Substitutions in a minibinder against a LysR substrate-binding domain

The binder covers a surface made of hydrophobic helix faces and the loops beside them, edged with charged side chains. The target is a LysR substrate-binding domain-containing protein from Fructilactobacillus sanfranciscensis, and the binder is a helical protein of 91 residues. All structures and binding effects described here come from computation, not measurement.

Target sequence: MRLVENGDAELGILNQDAAPDCDCEFLKEQTLRAVLPKSYPFSSDLNALNLAELTKYPYILLEEGLHSESLSQFKSAGLKPHIKMRLHDSFSTLLMVEQGLGYTIMPVDQTLDDHHQIRILPTSPIITRKIGILSKNEILMTSAAEKFKKFVKKHAQELN

Starting binder: MERRVRELIEQESALLVKLQIAFLREIREEEGERMSKEEIERLIRETLQMLEAFYRANYRNAPPEIRRVAERIQQEQLEEYKRQYRGIFFG

The predicted pose of the binder on its target:
């Protein structure tokens, strides 16, 4: 999920909690999942990863704004992750995990089934973030942008 | 592995096209026979502009290698988008 910076962009789909100053309308909750090297010694039958178990490994923090739901959950549980590096783009982050440099927690679909070098599991407790839609300047929006915003709000729960 | 990154970019880029096409189909169903040719052309132009803006924003801060791959994939997805909206409105 990317923040749409204002140049000519009329709409943005973003993490609502990372942009508290915006007139952002709620769309849906998005689940974050642990992404880790397959070499990590977790049972193949495991359905979720306890956050406490992850603190034993180097954490590759994906920063996508002012707020990190994963860091908030670690803090709420009284846990201190070992942050090895901070990255700002999901693809570089996935490459580092694939190379075995650590794990991350990010919004990724479990059906992204590349069994090559990574494993994707939900966390325990479940980590979610709120996704919203932002109109930068409603007065200057094109007719298509206004209609598209209404369409996205109408179908937020139905669109995959 | 560059293949994995390409697959992820393709999935994200294609999702935006799917969303925009679903939007256009709904507009066609609800308003299409009452829309003039000029209104259809404006809708198409404005939605293309939105898609391009989303693509620019998605990879603005990515490393140059990833941006180049993304730009290539996005051009392919833009052509697919054009093929699909032509089918929706022009037959």
């Amino acid at each position: 999920m990317r923040l749409v910076e204002n140049g000519d962009a009329e709409l943005g789909i973003l993490n609502q909690d990372a942009a508290p100053d915006c007139d952002c309308e709620f769309l849906k909750e998005q689940t974050l999942r642990a992404v880790l090297p397959k070499s990590y010694p977790f049972s193949s039958d495991l359905n979720a990863l306890n956050l406490a178990e992850l603190t034993k490994y180097p954490y590759i923090l994906l920063e996508e704004g002012l707020h990190s739901e994963s860091l908030s959950q670690f803090k709420s549980a009284g846990l201190k992750p070992h942050i090895k590096m901070r990255l700002h783009d999901s693809f570089s982050t996935l490459l580092m995990v694939e190379q075995g440099l650590g794990y991350t927690i990010m919004p990724v679909d479990q059906t992204l089934d590349d069994h090559h070098q990574i494993r994707i599991l939900p966390t325990s407790p479940i980590i979610t973030r709120k996704i919203g839609i932002l109109s930068k300047n409603e007065i200057l929006m094109t007719s298509a942008a206004e209609k598209f915003k209404k369409f996205v709000k109408k179908h937020a729960q139905e669109l995959n | 592995m560059e293949r994995r990154v390409r697959e992820l970019i393709e999935q994200e880029s294609a999702l935006l096209v799917k969303l925009q096409i679903a939007f256009l189909r709904e507009i066609r169903e609800e308003e299409g026979e009452r829309m003039s040719k000029e209104e259809i052309e404006r809708l198409i132009r404005e939605t293309l502009q939105m898609l391009e803006a989303f693509y620019r924003a998605n990879y603005r801060n990515a490393p140059p290698e990833i941006r180049r791959v993304a730009e290539r994939i996005q051009q392919e997805q833009l052509e697919e988008y054009k093929r699909q909206y032509r089918g929706i409105f022009f037959g």

At the start, the binder's first helix runs from the target's F91, L94 and L95 to its F148 and F151. The second helix crosses the target's A144, A145 and N-terminal residues, and the third reaches target F91. Each trial modifies the baseline, meaning the best design so far. All substitutions are in the binder.

Trial 1 is M1F+A57H, and this variant is predicted to bind worse than the baseline. At the binder's N-terminus, M1 touches target E98, whereas phenylalanine finds no lasting partner. In the second helix, A57 rests against target V4. Histidine meets target E5 and A9 instead, and binder N58 loses its backbone hydrogen bond to target R2. Either substitution could be responsible, and neither is kept.

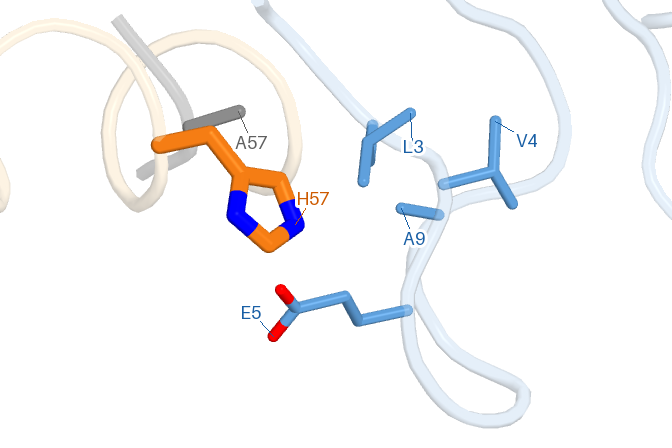
A57H near target L3, V4, E5 and A9, with the old side chain gray, the new one orange and target residues blue. Each close-up shows one of several predicted models, with close polar atoms joined by dashes; the discussion ignores those that don't recur across predictions.

Trial 2 is A53Y, with which the target is expected to be held more weakly. Binder A53, in the second helix, sits against target A9. Tyrosine gives up that contact and only grazes target E5 and N6. The ring is probably too large for the space that the methyl group occupies, and alanine stays.

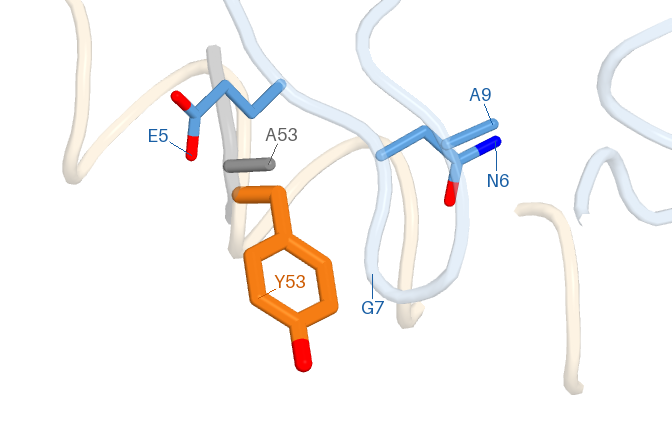
A53Y with target E5, N6, G7 and A9.

Trial 3 is A57E, and predicted target engagement is comparable to the baseline. Glutamate lies against target L3 in place of V4, and binder F54 makes the same switch. Binder N58 loses its backbone hydrogen bond, while binder R4 gains one to the backbone of target L112. These exchanges may roughly cancel. The baseline is unchanged.

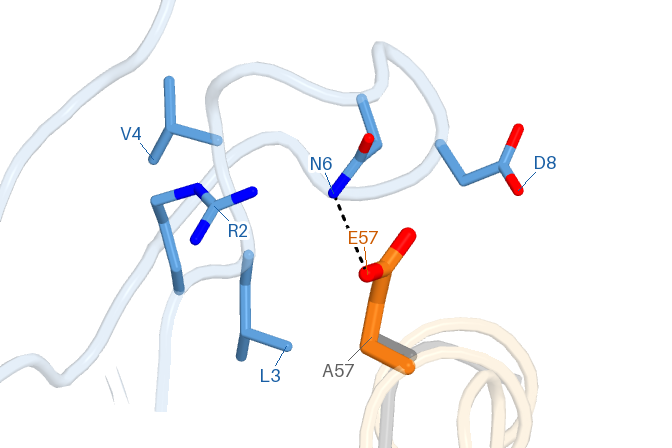
A57E beside target R2, L3, V4, N6 and D8.

Trial 4 is V5I, and binding is predicted to stay about the same. Binder V5, in the first helix, touches target F91 and L95, while the slightly larger isoleucine holds neither consistently. That this costs so little suggests that those contacts are not decisive. Valine is retained.

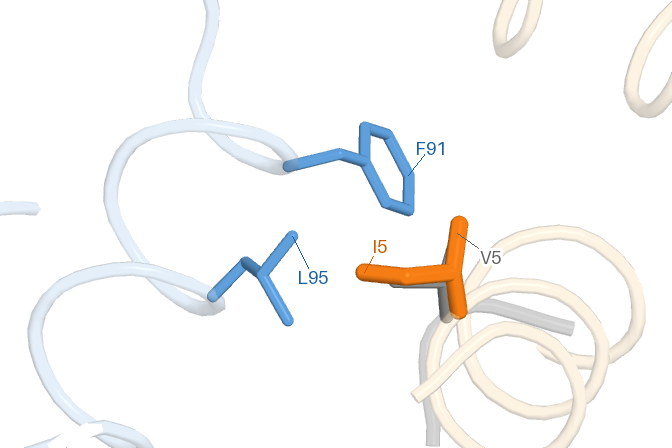
V5I with target F91 and L95.

Trial 5 is M50L, which on this prediction makes little difference to binding. From the second helix, binder M50 lies across target A144, A145 and F148. Leucine lets go of A144 but keeps the other two, so a similarly sized aliphatic side chain seems to serve this hydrophobic patch equally well. It is not adopted.

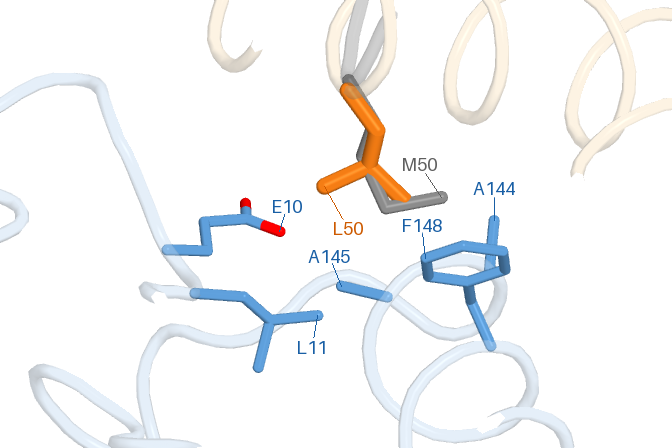
M50L among target E10, L11, A144, A145 and F148.

Trial 6 is A22R+I66V, and the computed effect is roughly neutral. Binder A22, in the first helix, only brushes target F151. Arginine lies along that ring, hydrogen bonds to target H155 and forms a salt bridge with target E158. In the third helix, valine keeps the contact that I66 makes with target F91. The new polar bonds may only repay the cost of shedding water, or the smaller valine may offset a gain. Neither is carried forward.

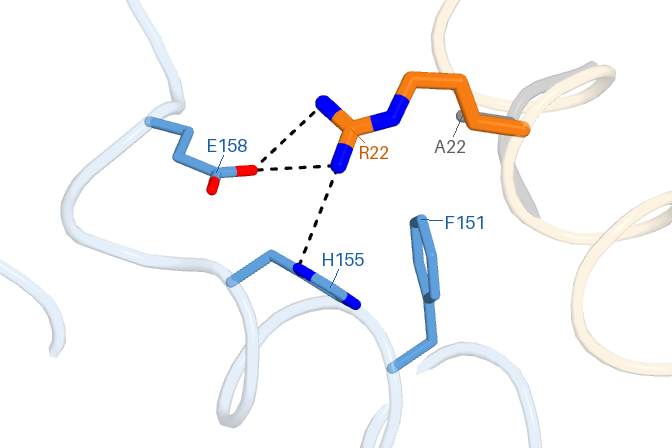
A22R with target F151, H155 and E158.

Trial 7 is A22V+F23M, and the variant is predicted to bind worse. In the baseline, binder F23 nestles among target K147, F148 and F151, with A22 at the margin. The variant cannot be placed reliably on the target, so its contacts are unknown. Loss of the aromatic ring is a plausible cause, but the valine may contribute too. Both are dropped.

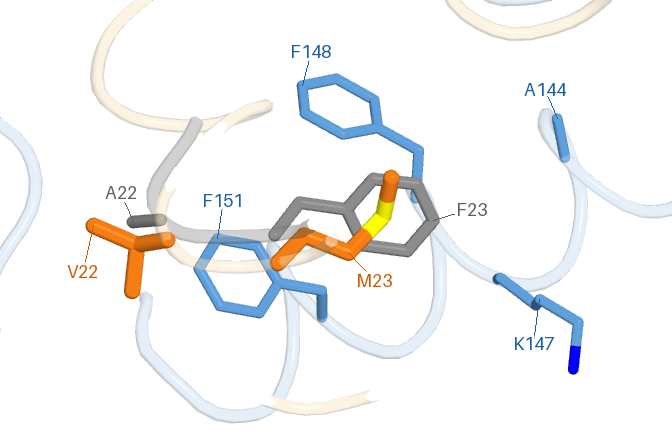
F23M and A22V near target A144, K147, F148 and F151.

Trial 8 is E12L, with which the target is expected to be held far more weakly. Binder E12, in the first helix, makes only glancing contact with target R2 and F91, and the leucine variant has no dependable bound arrangement. Such slight contacts do not explain so large a loss, though the site may need a polar or acidic group. Glutamate stays.

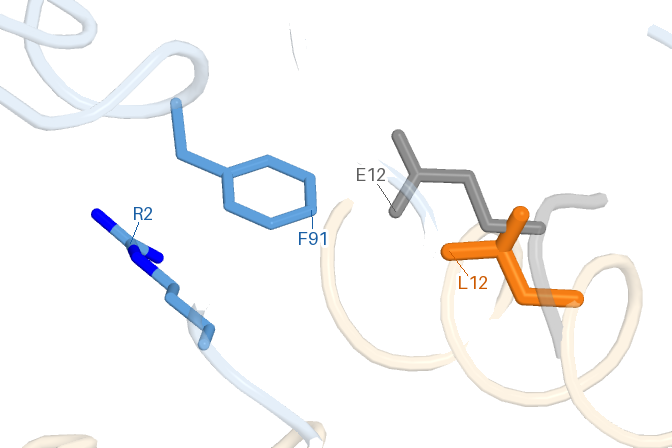
E12L beside target R2 and F91.

Trial 9 is F23Y, and predicted engagement falls far below the baseline. The substitution adds only a hydroxyl to the ring that sits among target K147, F148 and F151, yet the modelled complex becomes uncertain. A snug, nonpolar site may offer the hydroxyl neither room nor a partner. Together with the methionine variant, this suggests a preference for phenylalanine itself, which is retained.

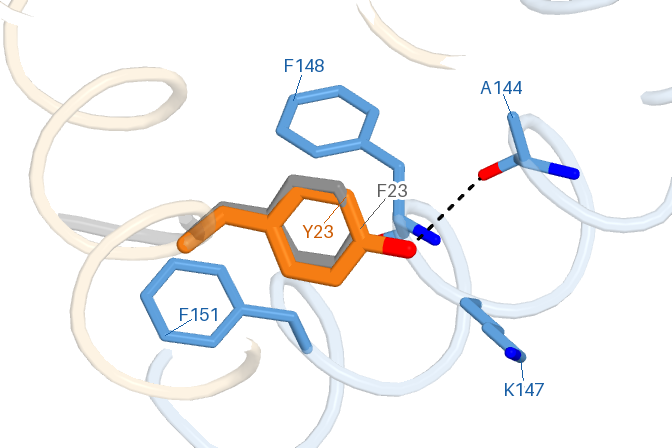
F23Y with target A144, K147, F148 and F151.

Trial 10 is E7Y+T47V, and binding is predicted to be comparable. Binder E7, in the first helix, has no regular partner. Tyrosine reaches target V108 and L112 and hydrogen bonds to D109, including its backbone. In the second helix, position 47 skims target A144 as either threonine or valine. The binder shifts on the target, with its L8 gaining target S90 but leaving L112 and its V5 leaving L95. The new contacts may therefore just replace old ones, and the pair is not kept.

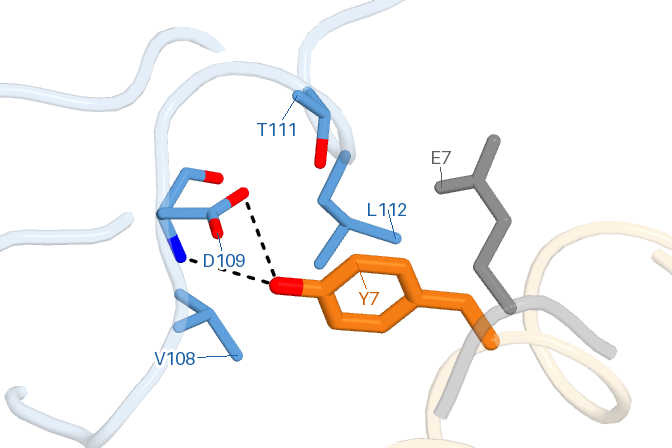
E7Y with target V108, D109, T111 and L112, the old binder overlaid on the new pose.

Trial 11 is M1F+M50Y, which on this prediction makes binding much weaker. The baseline has binder M1 against target E98 and M50 against target A144, A145 and F148, but no trustworthy placement emerges for the variant. Since leucine is tolerated at 50, a bulky, polar-tipped ring may crowd that patch. However, M1F also appears in the weaker variant of trial 1 and could share the blame. Both methionines remain.

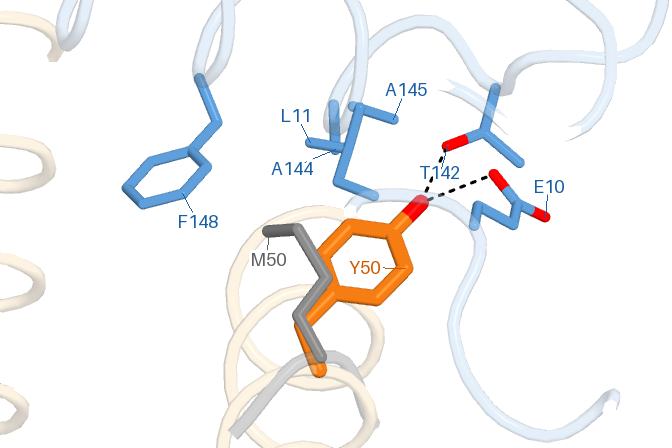
M50Y among target E10, L11, T142, A144, A145 and F148.

Trial 12 is F54Y, and its computed effect is detrimental. Binder F54, in the second helix, touches a hydrophobic cluster of target V4, L11 and F148. Tyrosine keeps V4 but trades the other two for R2, and binder L8 loses target L112. The hydroxyl probably steers the ring away from nonpolar surroundings. Phenylalanine stays.

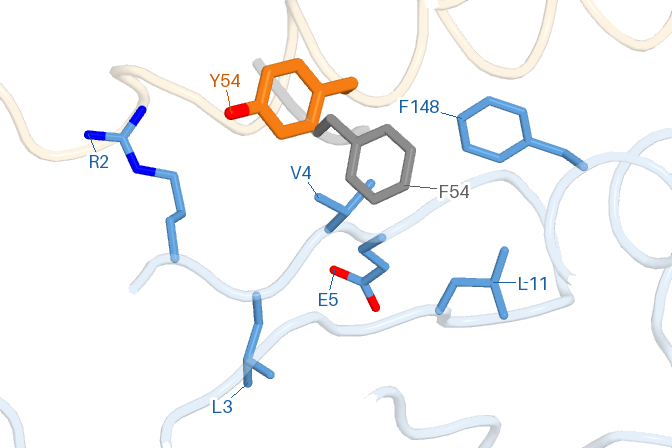
F54Y with target R2, L3, V4, E5, L11 and F148.

Trial 13 is A22G, and the variant is predicted to bind about the same. Glycine, like alanine, makes only marginal contact with target F151, and the salt bridge from binder E30 to target K154 disappears. Neither that bridge nor the methyl group seems to contribute much. The baseline is still the starting design.

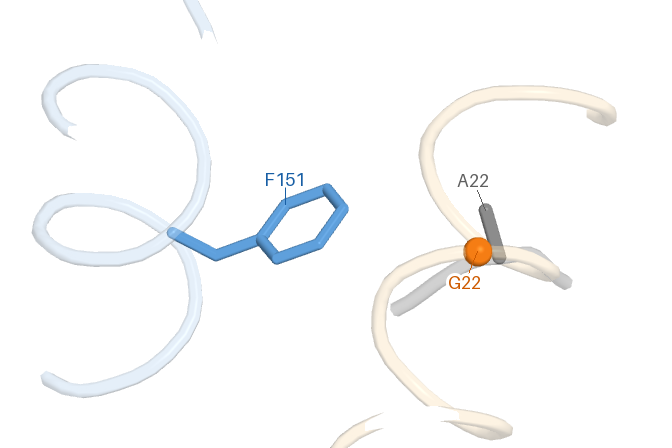
A22G next to target F151.

Trial 14 is R4L, with which the target is expected to be held more tightly. Binder R4, early in the first helix, forms salt bridges with target E98 and D114. Leucine gives these up and settles against target E98, L112, H116 and I118. Binder E7 also gains contact with target L112 and a hydrogen bond to H116. Despite its acidic rim, this site appears to reward burying nonpolar surface more than pairing charges. R4L enters the baseline.

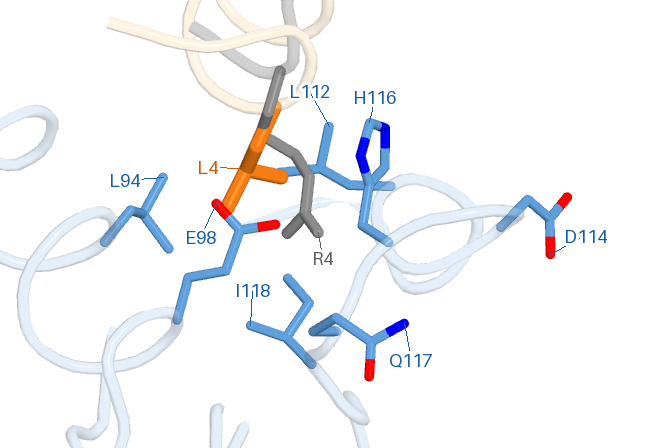
R4L among target L94, E98, L112, D114, H116, Q117 and I118.

Trial 15 is Q49R+N58R, and predicted engagement improves on the new baseline. Both positions are in the second helix, where 49 stays clear of the target before and after. Binder N58 now touches target V4, whereas the longer arginine hydrogen bonds to target S90 and lies against F91. Binder F54 loses target V4. Arginine's aliphatic stem and polar tip suit an aromatic ring beside a serine, making N58R the likelier contributor, although it is not tested alone. Both are carried forward.

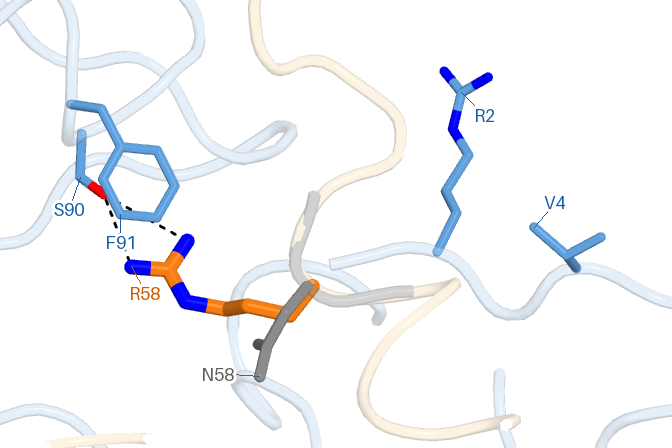
N58R with target R2, V4, S90 and F91.

Trial 16 is A70V, and binding is predicted to be better. Binder A70, in the third helix, makes no consistent contact, while valine reaches target F91. The first helix also adjusts: binder L8 trades target L112 for S90 and M106, Q11 hydrogen bonds to the backbone of target D109, and L4 and E7 lose target I118 and L112, respectively. The extra methyl groups probably help enclose the F91 ring. A70V joins the baseline.

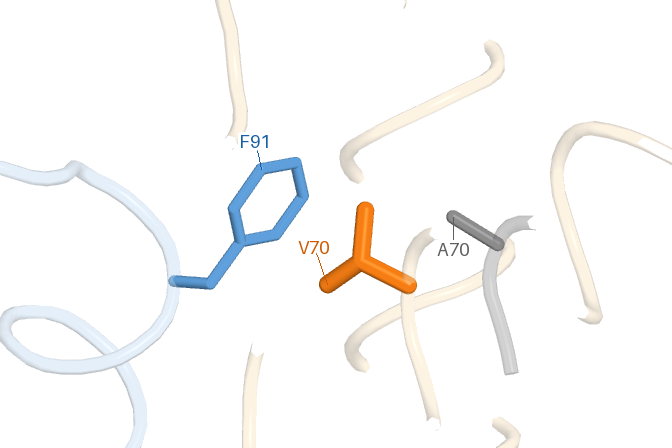
A70V beside target F91.

Trial 17 returns to A57E, which on this prediction weakens binding. Binder A57 now rests on target L3, and glutamate only skirts target R2, L3 and N6. Binder R60 comes close to the like-charged target R2, and the hydrogen bond from binder E26 to target H155 is lost. The same substitution is neutral in trial 3, so its cost apparently depends on the rest of the interface. Alanine stays.

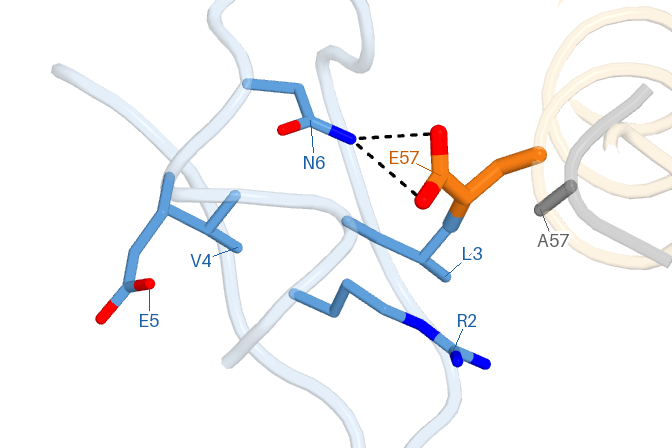
A57E near target R2, L3, V4, E5 and N6.

Trial 18 is A53G, and the computed effect is about neutral. Glycine loses alanine's contact with target A9, and binder L15 parts from target L159. Tyrosine also loses A9 but fares worse, which suggests that avoiding bulk matters more here than the contact itself. Glycine is not adopted.

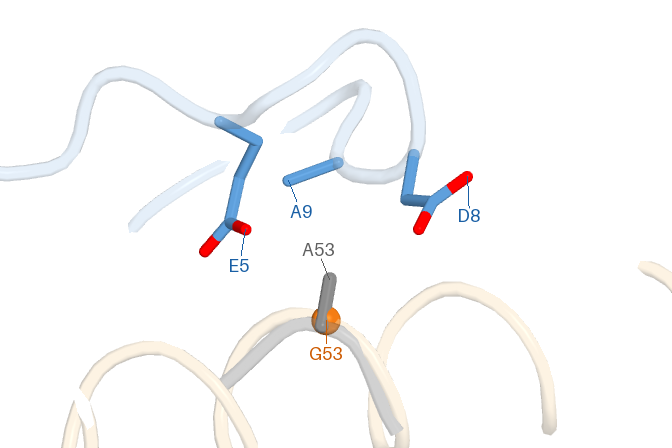
A53G with target E5, D8 and A9.

The best design overall is that of trial 16, carrying R4L+Q49R+N58R+A70V. It is predicted to bind far better than the start, with a confidently modelled interface in which binder R58 also forms a salt bridge with target E64 and binder E12 hydrogen bonds to target S90.

Final binder: MERLVRELIEQESALLVKLQIAFLREIREEEGERMSKEEIERLIRETLRMLEAFYRARYRNAPPEIRRVVERIQQEQLEEYKRQYRGIFFG

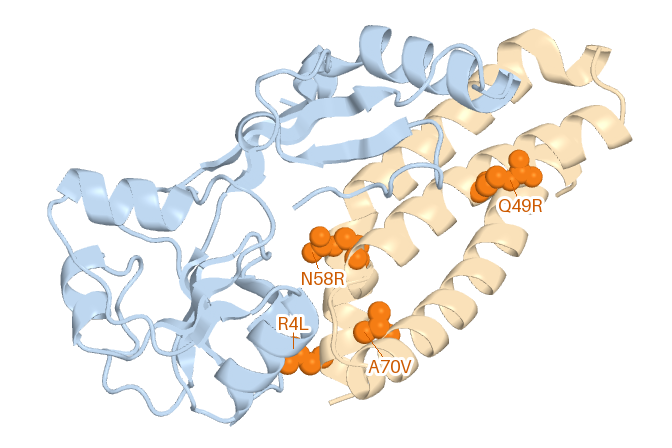
The final complex, with the target pale blue, the binder pale orange and side chains that differ from the start as orange spheres.

For this target, the predictions favor close nonpolar packing on two patches. Around target F91, binder V5, L8 and I9 are joined by valine at 70 and arginine at 58, the latter supported only together with Q49R. Nearby, leucine at binder position 4 suits target L94, L112 and H116 better than arginine does. Around target F148 and F151, the predictions favor phenylalanine at binder position 23 and methionine or leucine at 50.

Elsewhere on the binder, they favor keeping glutamate at 12 and phenylalanine at 54, although the latter has no regular target contact in the final model. Facing the target's N-terminal residues, alanine or glycine suits 53, and nothing tried improves on alanine at 57. The substitutions to avoid are tyrosine at 23, 53 or 54, and possibly at 50, along with leucine at 12 and, in the final setting, glutamate at 57. Extra polar bonds at the edge of the interface do not by themselves assure better predicted binding.